# A minibinder for a SpoU-type RNA methyltransferase

The target is a SpoU-type tRNA/rRNA methyltransferase domain-containing protein from the Patescibacteria group, possibly a single domain of it. Its site combines loops and helices that offer positive charges, hydrogen-bonding groups and tyrosine rings.

Target sequence: MHLRAKINFFMTVVLYNIRSLHNVGSIFRTADAMGVEKIYLCGITPQPVDEFKKPRKQLTKVSLGAEKYIPWEKVYSASRLLDKLKKENYRILALEQHPKSVKLQKVKKSNKFVLVLGNEVKGLPESILKRADKVVEIPMLGQKESLNVAVAFGIAAYHFTL

Starting binder, 67 residues: MFDEKIPWGRLALRLGEAIHSRYEAALDNGAPEEDIAFLKDYLIKVLNQAGEPTDEEQEAYEAFLRQ

Co-folded model of the target and the binder:
């Protein structure tokens, strides 16, 4: 018996050039808890298996098997993927600190949407941001200017389950 | 030869990001499919090897960039 409510969640996640196996593993575990339907691993983002189909232990040690329950797909072009998902009527939300961003708490839940997360160092390039229907930021209330990408994902994903 | 400043894993990630950026740009600009395929294949090779590229692999990439 699955513990999540599959029929009520149309959240897809796109991981754009995430460097860290630990961050990907954490995102998989959180995505399972949040009822994410699918994860796209774009560009350099590592897969849960290596080229020989063996588990990447640094990732699976953190995901704790979530990668077996959540459908995932490796793709190399994020731009082509986002164009395709737009044609399938997904609303594209990019999670990024940006001058044109809107605060997370002001963004309403959609029935069918994609949450795009970016590179730990470089974030999301303009070519990806221009494809987003909204660029969404988590307001930073303290001294730090950014959050770990897996943590930012958890906050944003949970917001959209409410 | 014993420079410990930048291990190959970090170099492979940075090289992979640069190749991926070129790959995405090639798609957006309608580059020839041969160039798109070369960039994709080289990206996959860099990400799979984890070690330093061979001199031949580096020269192939540099030759492609000179086109």
């Amino acid at each position: 018996m699955h513990l999540r409510a599959k029929i009520n969640f149309f959240m897809t996640v796109v991981l754009y050039n995430i460097r860290s196996l630990h961050n990907v593993g954490s995102i998989f575990r959180t995505a399972d808890a949040m009822g994410v339907e699918k994860i796209y691993l774009c560009g350099i983002t590592p897969q849960p298996v290596d080229e020989f189909k063996k588990p990447r232990k640094q990732l699976t040690k953190v995901s704790l098997g979530a990668e077996k329950y959540i459908p995932w797909e490796k793709v190399y072009s994020a731009s082509r993927l986002l164009d395709k998902l737009k044609k399938e009527n997904y609303r594209i939300l990019a999670l990024e600190q940006h001058p044109k961003s809107v605060k997370l708490q002001k963004v309403k839940k959609s029935n069918k949407f994609v949450l795009v997360l970016g590179n730990e160092v470089k974030g999301l390039p303009e070519s990806i941001l221009k494809r987003a229907d909204k660029v969404v930021e988590i307001p930073m209330l303290g001294q730090k200017e950014s959050l770990n990408v897996a943590v930012a994902f958890g906050i944003a994903a949970y917001h959209f389950t409410l | 030869m014993f420079d410990e400043k930048i291990p190959w894993g970090r170099l492979a990630l940075r090289l992979g990001e640069a190749i991926h950026s070129r790959y995405e740009a090639a798609l957006d600009n309608g580059a020839p499919e041969e160039d798109i395929a070369f960039l994709k294949d080289y990206l996959i090779k860099v990400l799979n090897q984890a070690g330093e590229p061979t001199d031949e692999e580096q020269e192939a990439y540099e030759a492609f960039l000179r086109q």

All structures and binding effects described here are computed, with none measured. Each variant is made from the baseline, the best design so far, and compared with it. Residues belong to the binder unless assigned to the target.

## Tyrosine in place of Glu24

Glu24, in helix 1, hydrogen-bonds to the target's Ser77 and Ser79 and to its backbone at Ala78 and Ser79. In summary, the prediction for tyrosine is a large setback. No reliable binding geometry emerges, plausibly because a bulky ring cannot reproduce the carboxylate's hydrogen bonds.

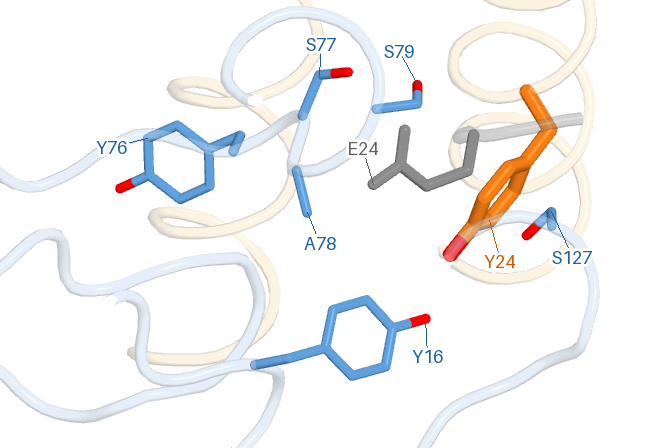
Tyrosine (orange) in place of Glu24 (gray), overlaid on the earlier pose, with target residues including Ser77 and Ser79 in blue. These views use one predicted model apiece and draw its polar contacts as dashes; some don't hold up in repeat predictions, and the text doesn't count them.

## Serine in place of His20, aspartate in place of Glu24

His20, a turn before Glu24, rests against the target's Tyr16, Asn17 and Gly43, hydrogen-bonding to that asparagine and the backbone of target Tyr76. In this variant, predicted recognition is much poorer. The binder cannot be placed confidently, and either shortened side chain may fall short of its partners.

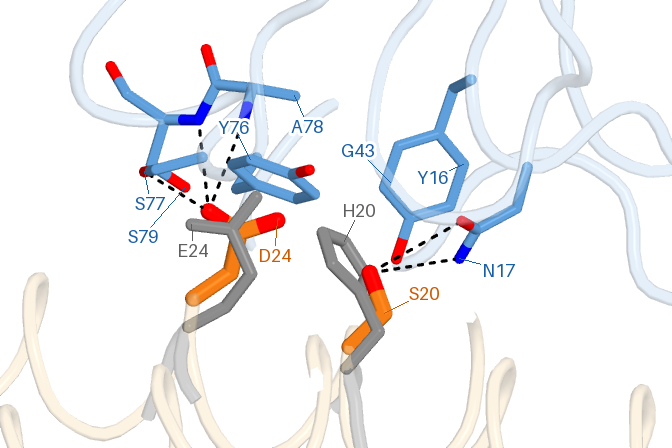
Serine in place of His20 and aspartate in place of Glu24, near target Asn17 and Ser79.

## Asparagine in place of His20, arginine in place of Glu24

These changes again replace the partners of target Asn17, Ser77 and Ser79. Computed binding is far worse than the baseline's. The pose is uncertain. Arginine probably suits a site of hydrogen-bond donors poorly, though asparagine may contribute.

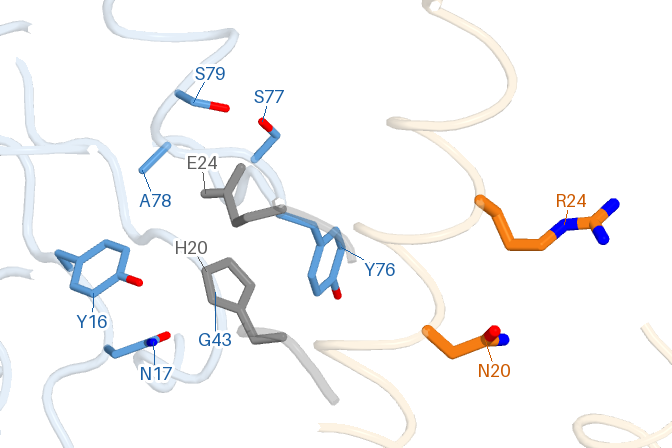
Asparagine in place of His20 and arginine in place of Glu24, overlaid on the earlier pose near target Asn17 and Ser77.

## Asparagine in place of Lys5, aspartate in place of Glu34

Neither Lys5, in the N-terminal loop, nor Glu34, in helix 2, touches the target steadily. Against the baseline, this variant wins on predicted affinity, and both changes carry forward.

The pose shifts. Asn5 meets target His22 and forms a backbone-to-backbone hydrogen bond with target Leu21. Pro7 gains contact with target Leu21 and Pro46, and Trp8 with target Ile44. Asp34 makes no steady contact, so the N-terminal region is the likelier explanation, although neither change is tested alone.

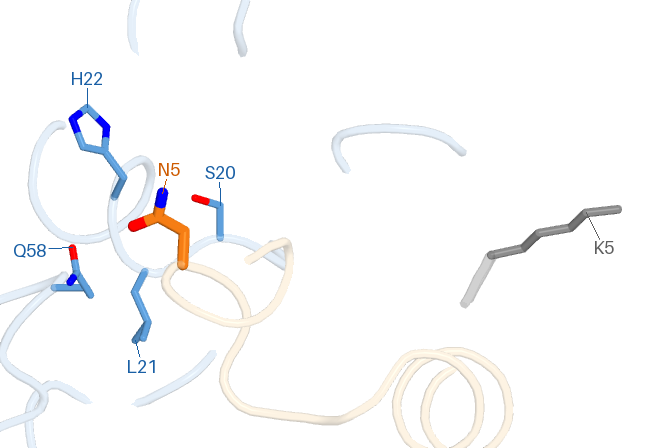
Asparagine in place of Lys5, near target Leu21 and His22, with the old binder overlaid on the new pose.

## Threonine in place of Ile6

Ile6, in the same loop, only grazes target Arg19. The prediction suggests that this variant binds much more strongly, and it becomes the baseline.

Thr6 has no steady target contact. Met1 gains packing against target Pro46, while the Asn5 backbone bond and the Pro7 contacts disappear. A smaller, polar residue may let the loop settle differently, but the contacts do not explain so large a gain.

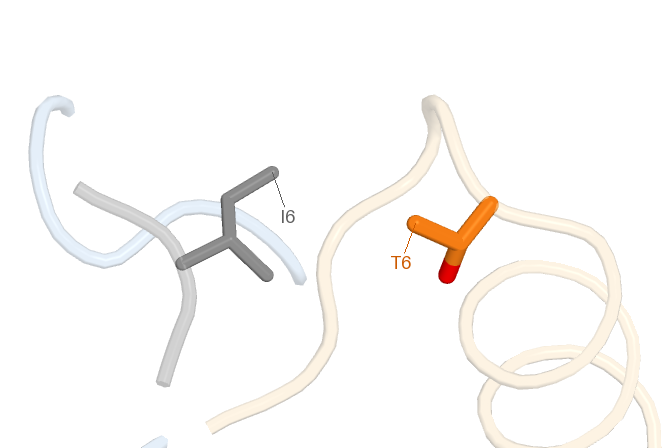
Threonine in place of Ile6, with the old binder overlaid on the new pose.

## Glycine in place of Lys40, aspartate in place of Leu47

In helix 2, Lys40 lies against target Tyr76, and Leu47 against target Ile44. As modelled, the variant looks like a far worse binder than the baseline. It has no dependable pose. Glycine may loosen the helix, and aspartate is a poor substitute for nonpolar packing.

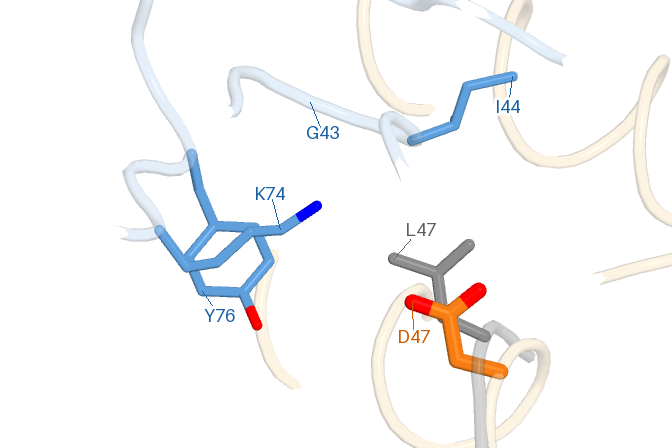
Aspartate in place of Leu47, overlaid on the earlier pose near target Ile44 and Lys74.

## Lysine in place of Asn48

Asn48, in helix 2, sits against target Glu51. The computed result for lysine is a large setback. Lys48 hardly reaches the glutamate, so opposite charges do not guarantee a salt bridge. The reduced contact alone does not explain the size of the loss.

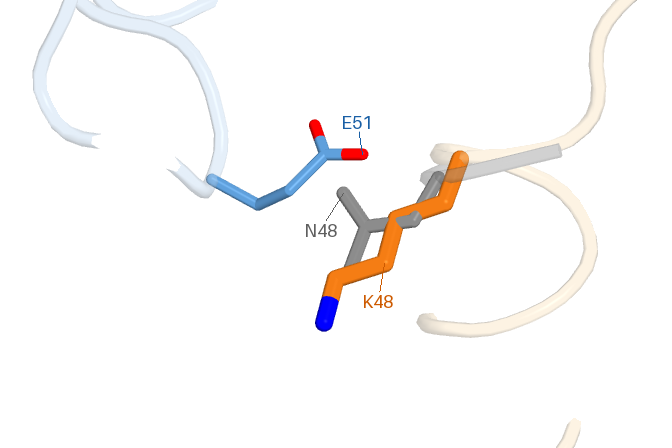
Lysine in place of Asn48, beside target Glu51.

## Alanine in place of Pro7

Pro7, in helix 1, has no steady target contact in this baseline. In the alanine variant, predicted recognition is about unchanged, and the baseline keeps proline. Alanine also stays off the target, which probably explains the tolerance.

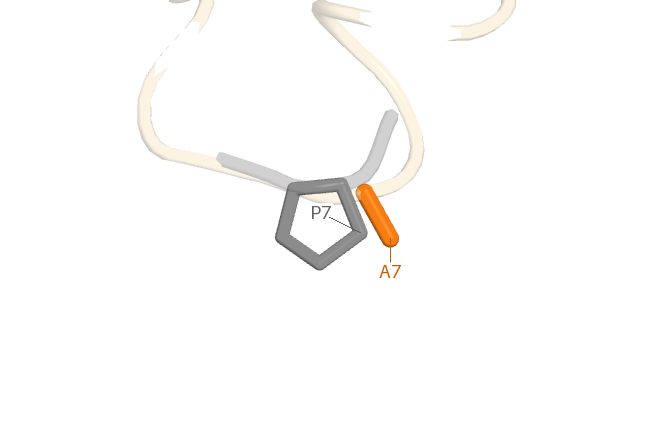
Alanine in place of Pro7.

## Methionine in place of Ile44, glycine in place of Leu47

The binder's Ile44, in helix 2, touches target Tyr76, while Leu47 touches the target's own Ile44. Expected binding after these changes is worse than the baseline's. Methionine preserves the tyrosine contact, but Gly47 has no steady partner, and Met1 leaves target Pro46. Lost nonpolar packing is a plausible cause.

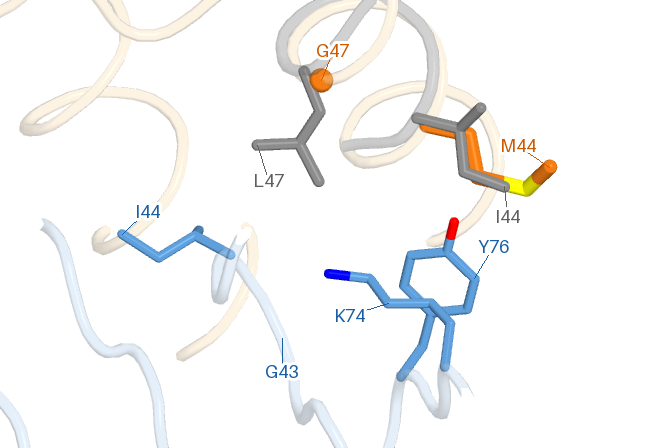
Methionine in place of Ile44 and glycine in place of Leu47, near target Tyr76 and Ile44.

## Aspartate in place of Glu17

Glu17, in helix 1, forms salt bridges with target Arg19 and Lys122, hydrogen-bonds to target Asn119 and leans on target Ile44. Against the baseline, the variant loses on predicted affinity. Asp17 retains only the bridge to target Arg19. With the charge unchanged, glutamate's extra reach appears to matter.

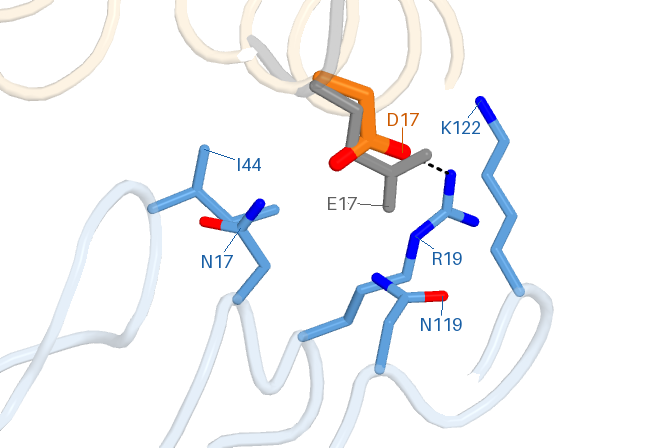
Aspartate in place of Glu17, near target Arg19, Asn119 and Lys122.

## Glutamine in place of His20, glutamate in place of Asp28

His20 engages target Asn17 and nearby residues, while Asp28, further along helix 1, pairs with target Arg131. From the computation, this variant seems to bind less strongly than the baseline. Gln20 keeps histidine's other contacts but loses target Asn17, and Glu28 bridges to both target Lys130 and Arg131. The added bridge may not repay the lost hydrogen bond.

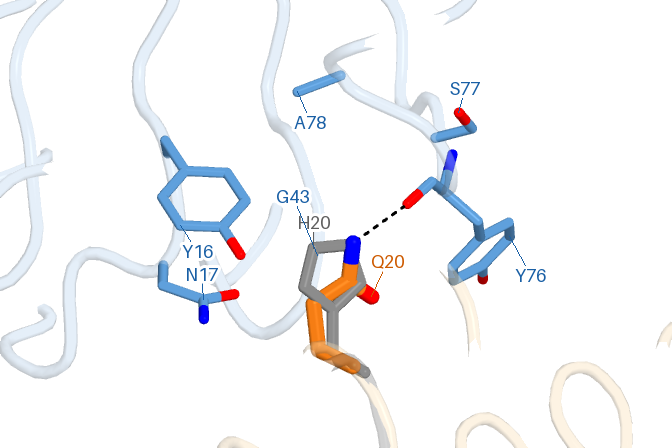
Glutamine in place of His20, near target Tyr16, Asn17 and Tyr76.

## Tyrosine in place of Glu17, aspartate in place of Leu47

Glu17 pairs with target Arg19 and Lys122, and Leu47 covers target Ile44. In prediction, this looks like a much worse binder than the baseline.

The pose shifts, and Tyr17 lies against target Tyr16, Asn17, Asn119 and Lys122 without salt bridges. Asp47's new contacts include a bridge to target Lys74 and hydrogen bonds to target Gln47 and Tyr76, while Met1 loses target Pro46. The new interactions apparently cannot replace the old.

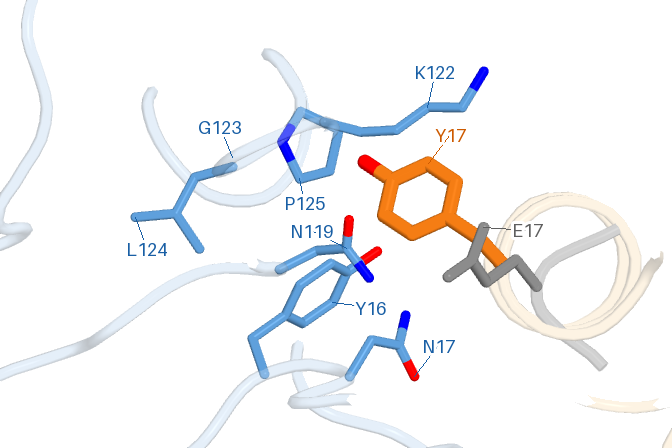
Tyrosine in place of Glu17, near target Asn119 and Lys122.

## Alanine in place of Leu13, histidine in place of Glu24

Leu13, in helix 1, rests on target Arg19, and Glu24 bonds with target Ser77 through Ser79. The predicted outcome is a major setback. Ala13 still meets the arginine, but His24 only brushes its surroundings, and Asp28 loses its bridge to target Arg131. The missing Glu24 hydrogen bonds are a likely cause, though alanine may contribute.

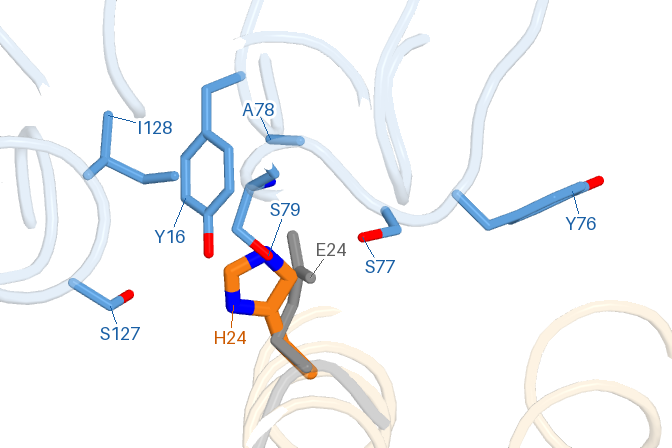
Histidine in place of Glu24, near target Ser77, Ala78 and Ser79.

## Tyrosine in place of Glu17, glutamine in place of Asp28

The original acids pair with target Arg19, Lys122 and Arg131. In this variant, modelled recognition is far poorer. No trustworthy pose results, perhaps because neutral side chains leave those positive charges unmatched.

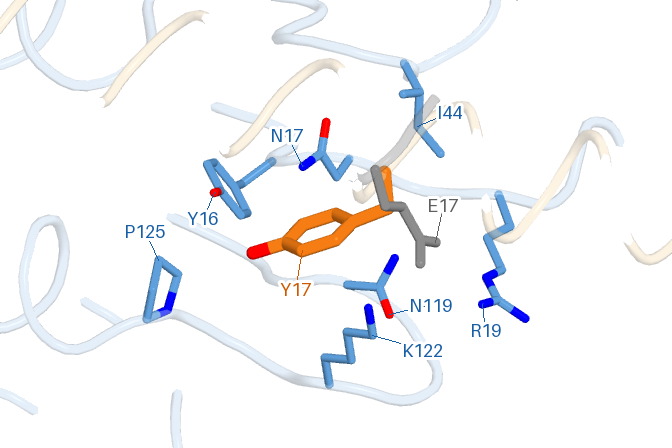
Tyrosine in place of Glu17, overlaid on the earlier pose near target Arg19 and Lys122.

## Aspartate in place of Glu24, glycine in place of Leu43

Glu24 holds target Ser77 through Ser79, and Leu43, in helix 2, presses against target Tyr76. Predicted binding is far worse than the baseline's.

Asp24 bonds only to target Ser79, and Gly43 scarcely meets the tyrosine. Other contacts rearrange: Glu17 loses target Lys122, for example, while Asp28 gains target Lys130. Shorter reach and lost packing could both be responsible.

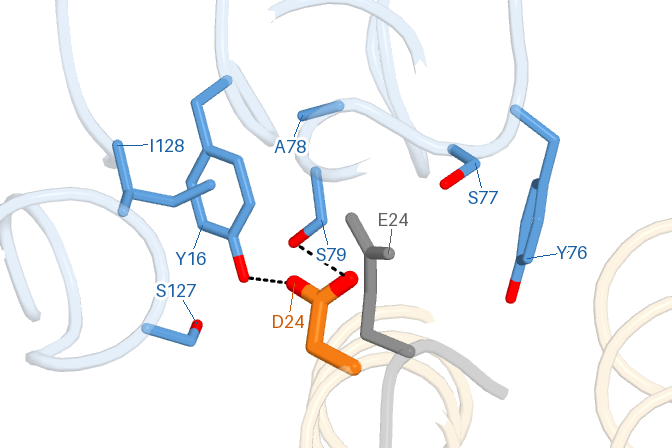
Aspartate in place of Glu24, near target Ser77 and Ser79.

## Glutamine in place of Met1 and of Tyr23

Met1 nestles against target Leu21, Pro46 and Arg56, and Tyr23, in helix 1, against target Tyr76 and Ser77. Against the baseline, this variant loses heavily on computed affinity. Its placement is unreliable. Polar glutamine may pack poorly at either position.

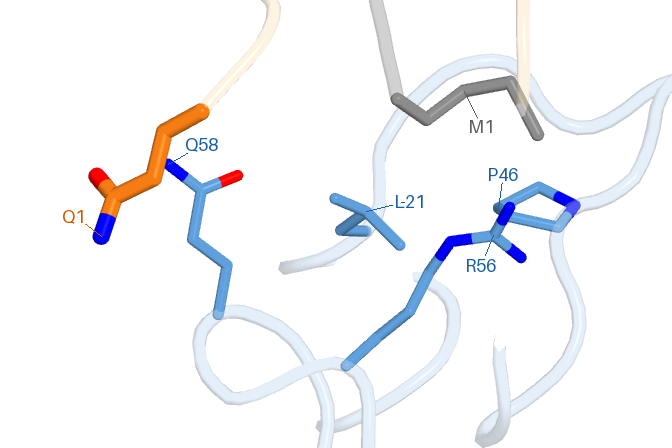
Glutamine in place of Met1, overlaid on the earlier pose near target Leu21, Pro46 and Arg56.

## The resulting design

The best design has asparagine in place of Lys5, threonine in place of Ile6 and aspartate in place of Glu34. It is predicted to bind far better than the starting binder, with a confidently modelled interface.

Final sequence: MFDENTPWGRLALRLGEAIHSRYEAALDNGAPEDDIAFLKDYLIKVLNQAGEPTDEEQEAYEAFLRQ

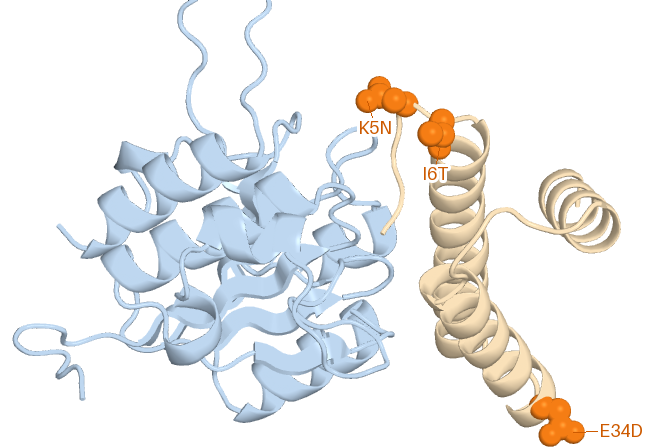
The final complex, with the target pale blue, the binder pale orange and the changed side chains as orange spheres.

## What this target wants

On helix 1, the predictions favor glutamate at 17, long enough to reach target Arg19 and Lys122, and glutamate at 24, to hydrogen-bond with target Ser77 through Ser79. They also favor keeping His20 against target Asn17 and an acid at 28 near target Arg131, although these positions change only alongside others.

The favored packing comes from Tyr23, Lys40, Leu43 and Ile44 around target Tyr76, Leu13 on target Arg19, and nonpolar Leu47 and Met1 on target Ile44 and Pro46 respectively. Here too, individual contributions are unresolved. Single changes favor asparagine over lysine at 48, and threonine over isoleucine at 6.

The predicted gains come with changes outside the main helical contacts. Within those contacts, the predictions argue against shortening Glu17 or Glu24, replacing either with a ring, or trading the packing side chains of helix 2 for glycine or aspartate.